User: The target is the Co2+/Mg2+ efflux protein ApaG from Burkholderiales.

Target sequence: MTSARLVCSVQTRFLPEQSDPAQSRYAYAYTVSIENRGTLAAQLIARHWQIEEGGEPTQEVHGLGVVGQQPLLGPGESHEYTSWVQIGHPQGRMKGRFLFVSVEAEPFEVEVPAFELAFANMLH

Starting nanobody, numbered sequentially: QVQLQESGGGLVQAGGSLRLSCAASGFIFSLATMGWYRQAPGKEREFVAAITSSGKTEYADSVKGRFTISRDNAKNTVYLQMNSLKPEDTAVYYCAAKLGGARGTTEYWGQGTQVTVSS

This is the structural model for those sequences.
């Protein structure tokens, strides 16, 4: 049975040199890993992010590709990329989805699990 | 504030070599795709070379085998080693940074450094 089954995971880190708390600017890097655990190749076409911070309305972002790329992932192949986000609160959260098209020309979306944007070693 | 500062340009005879440097500050250098572009008088700015955050390189056909792009993330610096220079390589060389963010890609440009190759 042929199928595309893409799995996403995310790791984050706070970027102190790119942040300015006095100006309410908090920057985070996030590394997304995408693995095709299925038997059918698929190409990433677009991203959709939902960015939440400190009780603010959710920000929606749509764009083509990831860091200017639209990777084609064959069975067992992985793609990893690192990007960044700035928020106006010391903590926030992101989630989203990727639009893929399989080599059989079927469009589908893949969920990206929600991940926290939090100060490293922030103890309460 | 973002800064890209090119250096290493100058006058060189055909067949010679130059090494350009671009020191960067004010953005996340290790995550950026760094590149070199050039513009000769009366021509459009053209792509020369790029190096991604993972170290993958790309070159314009006209410079393949003669130019090498590299980066030093510890020094926030990108380099362009230019060998076997030709008069056609005469141009202002610009350092560029492309940083992919959640909300989109940001591009930064340096002021440029003149390279003149005499025949």

Expert: Every structure and binding effect here is computed rather than measured.

User: What happens with S30N and A102G together in the binder?

Expert: S30, in CDR1, has no stable contact. A102, in CDR3, rests against target Y30 and V85, while its backbone hydrogen-bonds to R47 and the W84 backbone. Predicted binding is greatly reduced, and no reliable pose emerges. Glycine may sacrifice packing and loosen the loop, but neither substitution is tested alone.

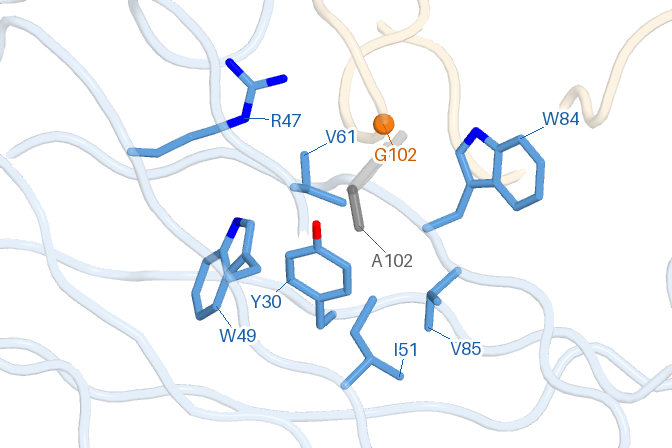
A102G near target Y30, R47, W84 and V85, with the old side chain gray, the new one orange and target residues blue. Only one of the repeated predictions is pictured each time, with dashes for its possible hydrogen bonds; the text counts only contacts that most of the models share.

User: What about G100S in the starting design?

Expert: The backbone of this CDR3 glycine hydrogen-bonds to target S83. The variant is predicted to bind worse and cannot be placed with confidence. With these neighbours, the loop may have trouble accommodating a side chain here.

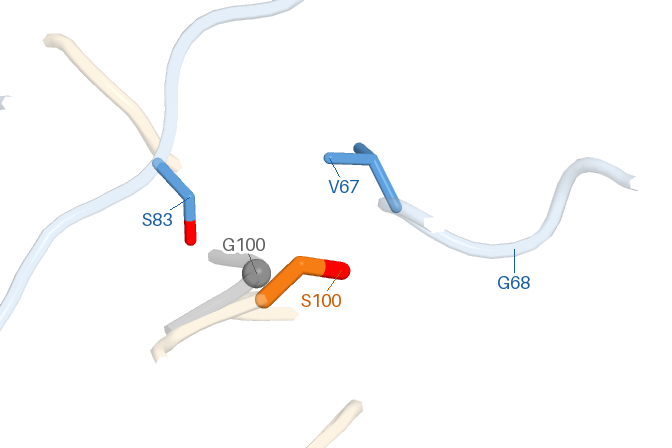
G100S beside target V67, G68 and S83.

User: How does L99W fare?

Expert: L99, also in CDR3, lies against target W84. The modelled interface deteriorates sharply, leaving no dependable pose. A bulky indole may not fit where leucine meets the target's own tryptophan.

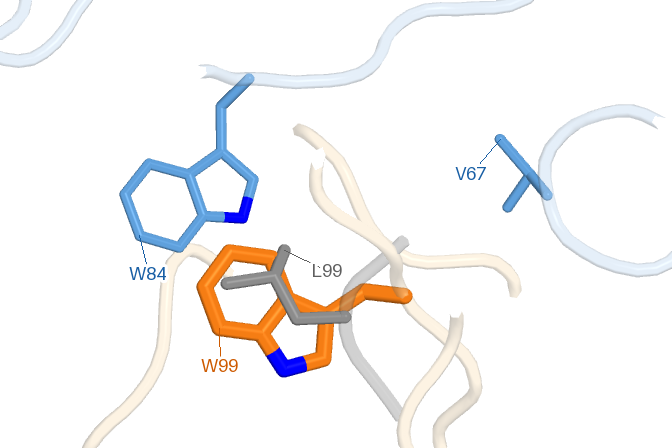
L99W with target V67 and W84.

User: And L99F combined with R103T?

Expert: L99 contacts target W84, while R103, further along CDR3, leans on target I51 and hydrogen-bonds to Q59 and the Q86 backbone. This pair is predicted to bind far worse, with no clear binding arrangement. Crowding by the ring or the loss of arginine's reach could be responsible.

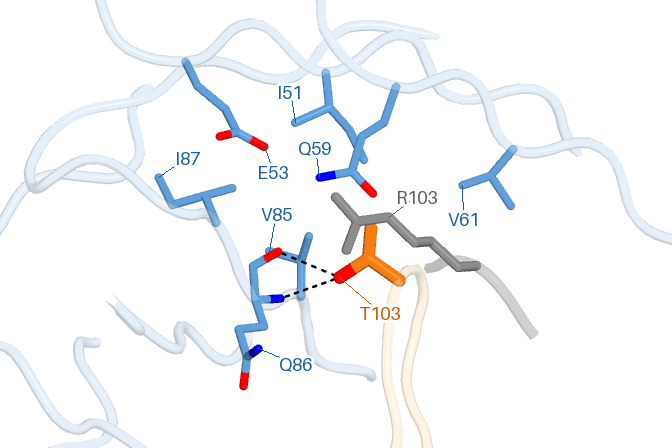
R103T near target I51, E53, Q59 and Q86.

User: What does S53Y do?

Expert: S53, in CDR2, makes no lasting contact with the target. Predicted binding is improved, making this the best design so far, and Y53 carries forward. The tyrosine sits against target Y81 and hydrogen-bonds to the T82 backbone, probably spanning a gap too wide for serine.

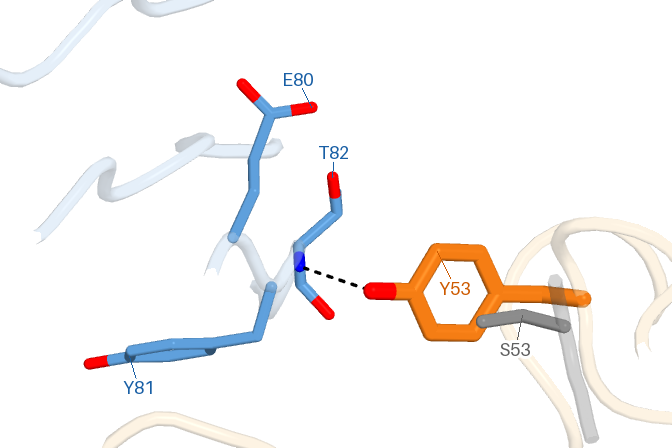
S53Y beside target E80, Y81 and T82.

User: On that background, what about R103L?

Expert: R103 hydrogen-bonds to target Q59 and the Q86 backbone. With leucine, the modelled interface deteriorates. L103 touches target V61, but its side chain cannot form hydrogen bonds, and the hydrophobic contact apparently does not make up for them.

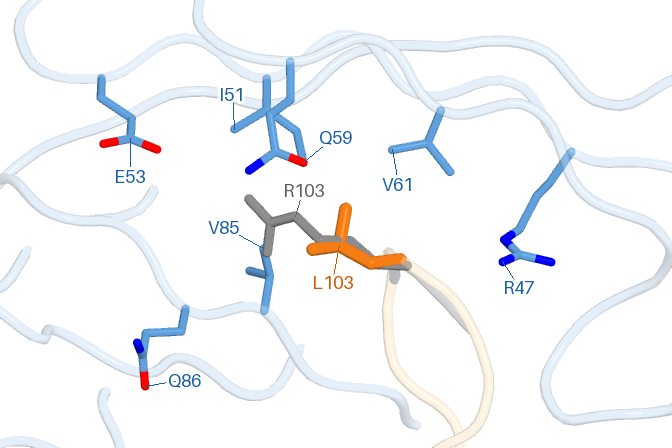
R103L among target Q59, V61 and Q86.

User: What is the effect of G101R?

Expert: G101, in CDR3, only grazes target Y30, R47, S83 and W84. The variant is predicted to bind much worse than the best design so far and has no convincing pose. There is probably little room here: a glycine with faint contacts can matter because it lets the backbone approach closely.

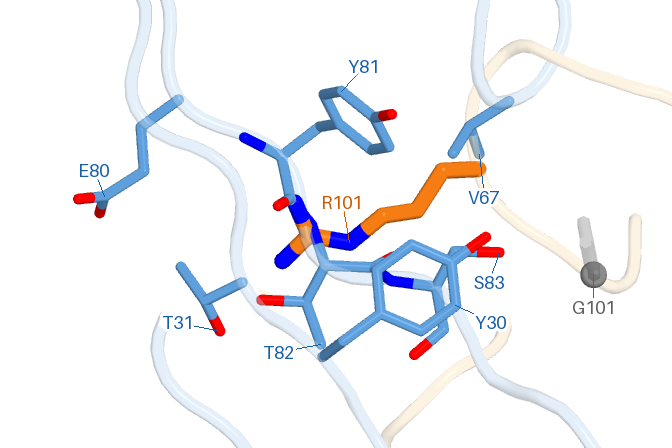
G101R laid onto the earlier design's pose, near target Y30, V67, T82 and S83.

User: How about L31Q?

Expert: L31, in CDR1, rests on target T82. Predicted binding is severely reduced, and the binder's placement becomes uncertain. A polar amide may pay a price for shedding water where leucine packs comfortably.

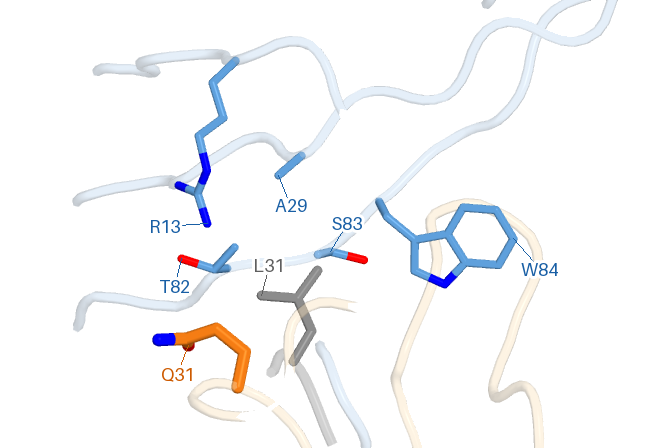
L31Q with target A29, T82, S83 and W84.

User: What follows from E58D?

Expert: E58, in CDR2, has no persistent target contact. Predicted binding is essentially unchanged, so the best design so far keeps E58. Aspartate also stays clear of the target, which likely explains why shortening the side chain matters little.

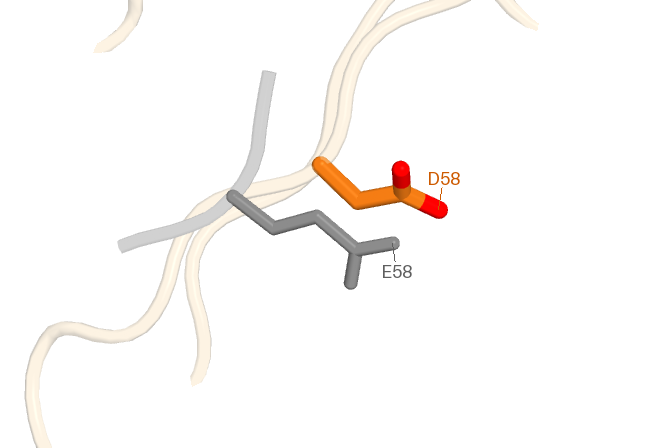
E58D, with no target residue close enough to draw.

User: And R103Q?

Expert: The arginine reaches target Q59 and the Q86 backbone through hydrogen bonds. Replacing it makes the modelled interface deteriorate greatly, with no trustworthy pose. Glutamine can hydrogen-bond but is shorter and neutral, suggesting that polarity alone is insufficient.

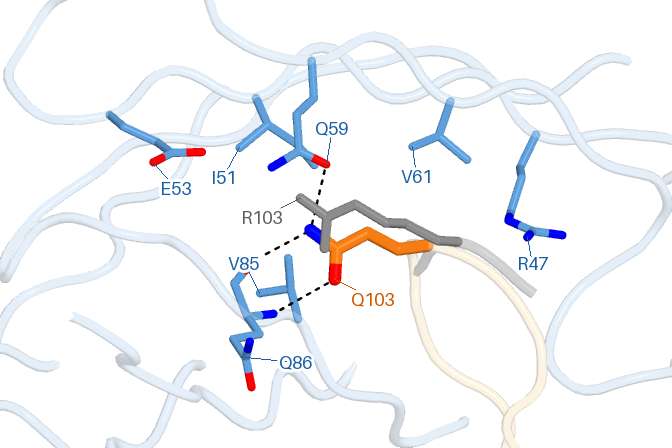
R103Q near target E53, Q59 and Q86.

User: How does I28L compare?

Expert: I28, in CDR1, nestles against target Q18 and W84. The leucine variant is predicted to bind worse. It keeps those partners and also touches target L15, so the contacts do not explain the result.

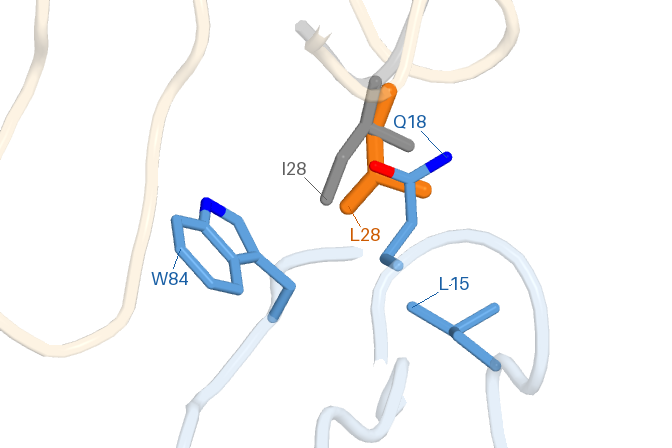
I28L beside target L15, Q18 and W84.

User: What happens with R103G?

Expert: R103 again starts out bonded to target Q59 and the Q86 backbone. Predicted binding is strongly reduced, and no well-defined complex emerges. Removing the side chain eliminates its bonding groups and may also make CDR3 floppier.

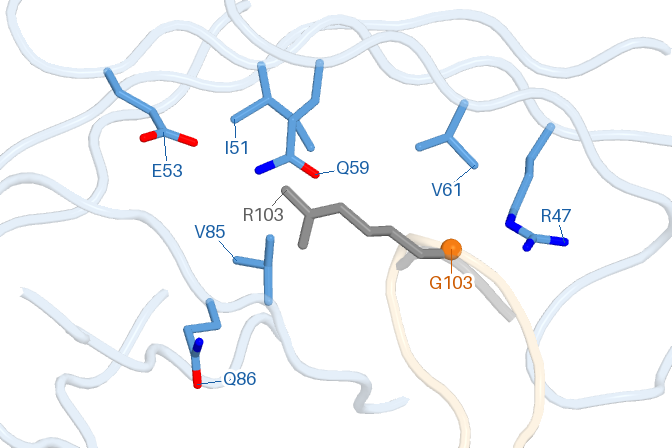
R103G with target I51, Q59 and Q86.

User: What about S54Q?

Expert: S54, in CDR2, lacks a stable target contact. The modelled interface improves, and Q54 joins Y53 in the best design so far. The glutamine hydrogen-bonds to the backbone of target E80, plausibly because its extra length brings a polar group within range.

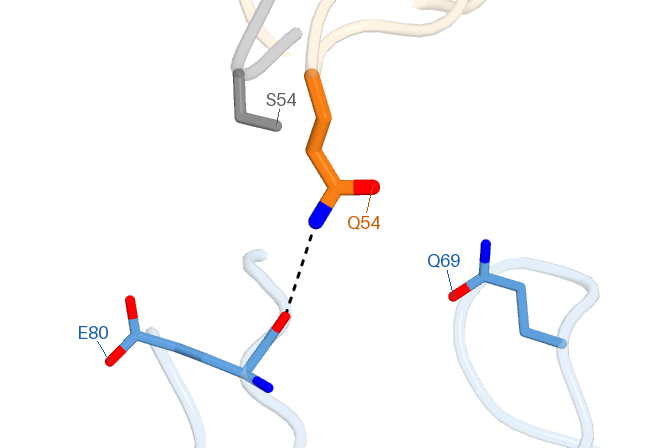
S54Q near target Q69 and E80.

User: From there, what does Y53L do?

Expert: Binder Y53 hydrogen-bonds to the backbone of target T82. This variant is predicted to bind far worse. Leucine lies against T82 without that bond, and binder Q54 loses its bond to the target E80 backbone too. Tyrosine may therefore help position its neighbour as well.

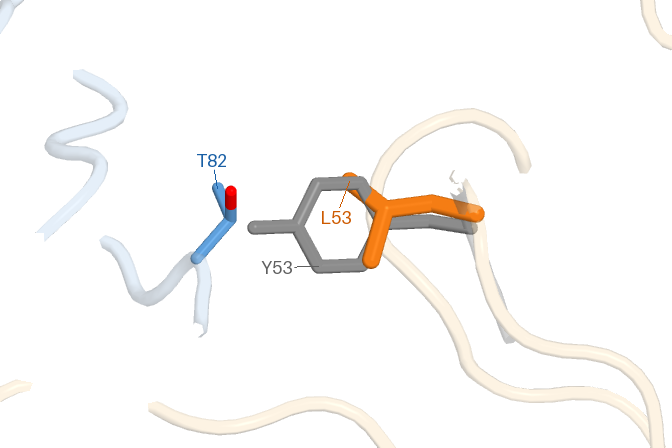
Y53L beside target T82, with the old binder laid onto the new pose.

User: How do F27Q and G104E fare together?

Expert: F27, in CDR1, just brushes target Q18, and G104, in CDR3, does the same with target R47. The modelled interface deteriorates substantially. Q27 contacts target P16 and E17, with a backbone hydrogen bond to E17, but E104 finds no steady partner and binder I28 loses its packing against target W84. That loss may outweigh the gains, though neither substitution can be singled out.

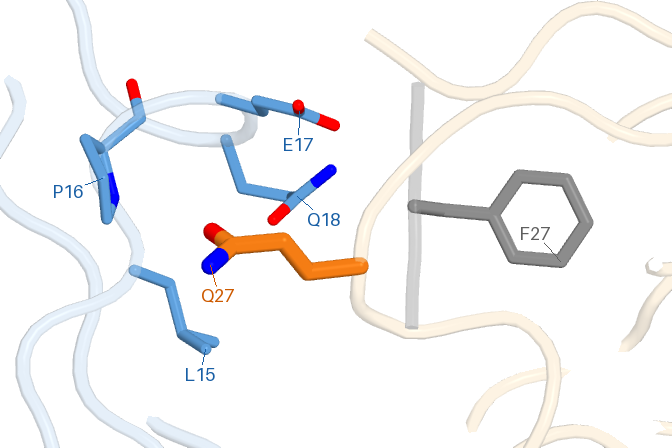
F27Q near target L15, P16, E17 and Q18, with the old binder laid onto the new pose.

User: And L31I?

Expert: L31 sits against target T82. Predicted binding is reduced, even though isoleucine touches target S83 and W84 as well as T82. The contacts alone do not account for this; branching closer to the backbone may suit the loop less well.

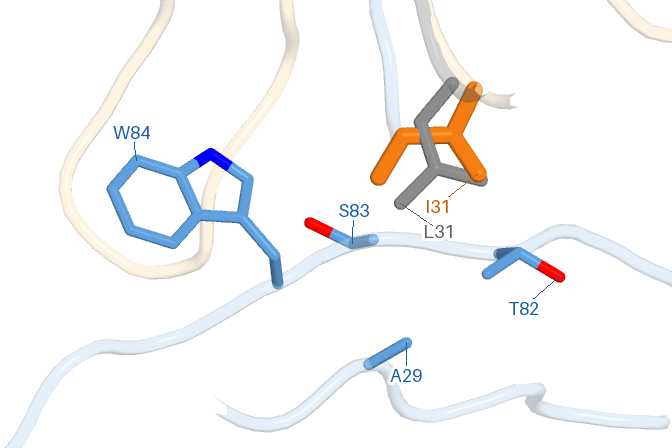
L31I with target A29, T82, S83 and W84.

User: What about L99D together with G100S?

Expert: L99 rests on target W84, and the G100 backbone hydrogen-bonds to target S83. The pair is predicted to bind better, and both substitutions enter the best design so far. D99 packs against W84 and hydrogen-bonds to it, while S100 keeps the S83 bond and meets target V67. Elsewhere, binder L31 gains contact with target W84, and binder Y53 with target V67.

Aspartate may accept a bond from the indole NH while leaving room for serine. G100S alone reduces predicted binding in the starting design, so its effect seems to depend on context. However, CDR2 also differs here and L99D is never tested alone, so the credit belongs to the pair.

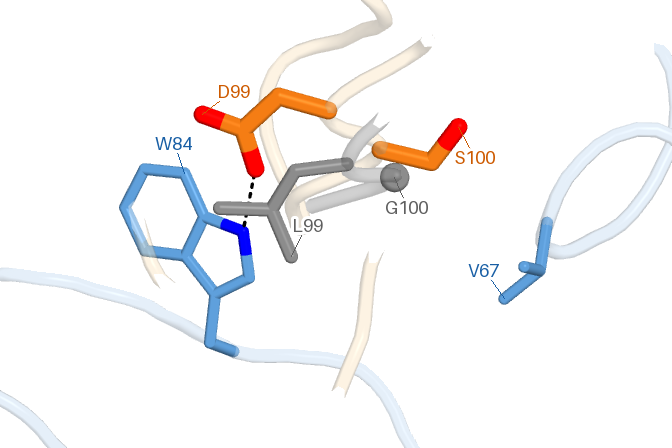
L99D and G100S beside target V67 and W84.

User: Which design is best overall?

Expert: The one carrying S53Y, S54Q, L99D and G100S. It has a confidently modelled interface and is predicted to bind far better than the start.

Its sequence: QVQLQESGGGLVQAGGSLRLSCAASGFIFSLATMGWYRQAPGKEREFVAAITYQGKTEYADSVKGRFTISRDNAKNTVYLQMNSLKPEDTAVYYCAAKDSGARGTTEYWGQGTQVTVSS

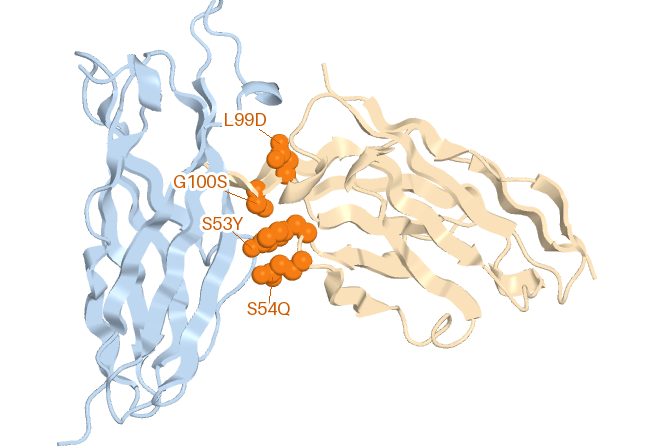
The whole final complex, with the target pale blue, the binder pale orange and side chains that differ from the start as orange spheres.

User: What does this target want from a binder?

Expert: The predictions favor a binder that follows the target strand from E80 to Q86, hydrogen-bonding to its backbone and packing around W84.

In CDR3, they favor D99 with S100, facing target W84, S83 and V67, and glycine over arginine at 101. A102 supplies compact packing against target Y30 and V85, plus backbone bonds to R47 and W84. Position 103 prefers long, positively charged arginine to every replacement tried. In the final model it lies on target I51, bonds to Q59 and the Q86 backbone, and forms a salt bridge with target E53.

In CDR1, hydrophobic shape matters: I28 against target Q18 and W84, and L31 against target T82 and W84, are each favored over their isomer. In CDR2, the preference is for tyrosine at 53, which combines packing on target V67 and T82 with a bond to the T82 backbone. Glutamine is favored over serine at 54, although its bond to target E80 is not among the final model's steady contacts.

The predictions argue against bulky side chains at binder positions 99 and 101, glutamine at 31, leucine at 53 and shorter, neutral residues at 103. Extra contacts alone do not ensure better predicted binding, especially when they come at the expense of hydrogen bonds to the target's backbone.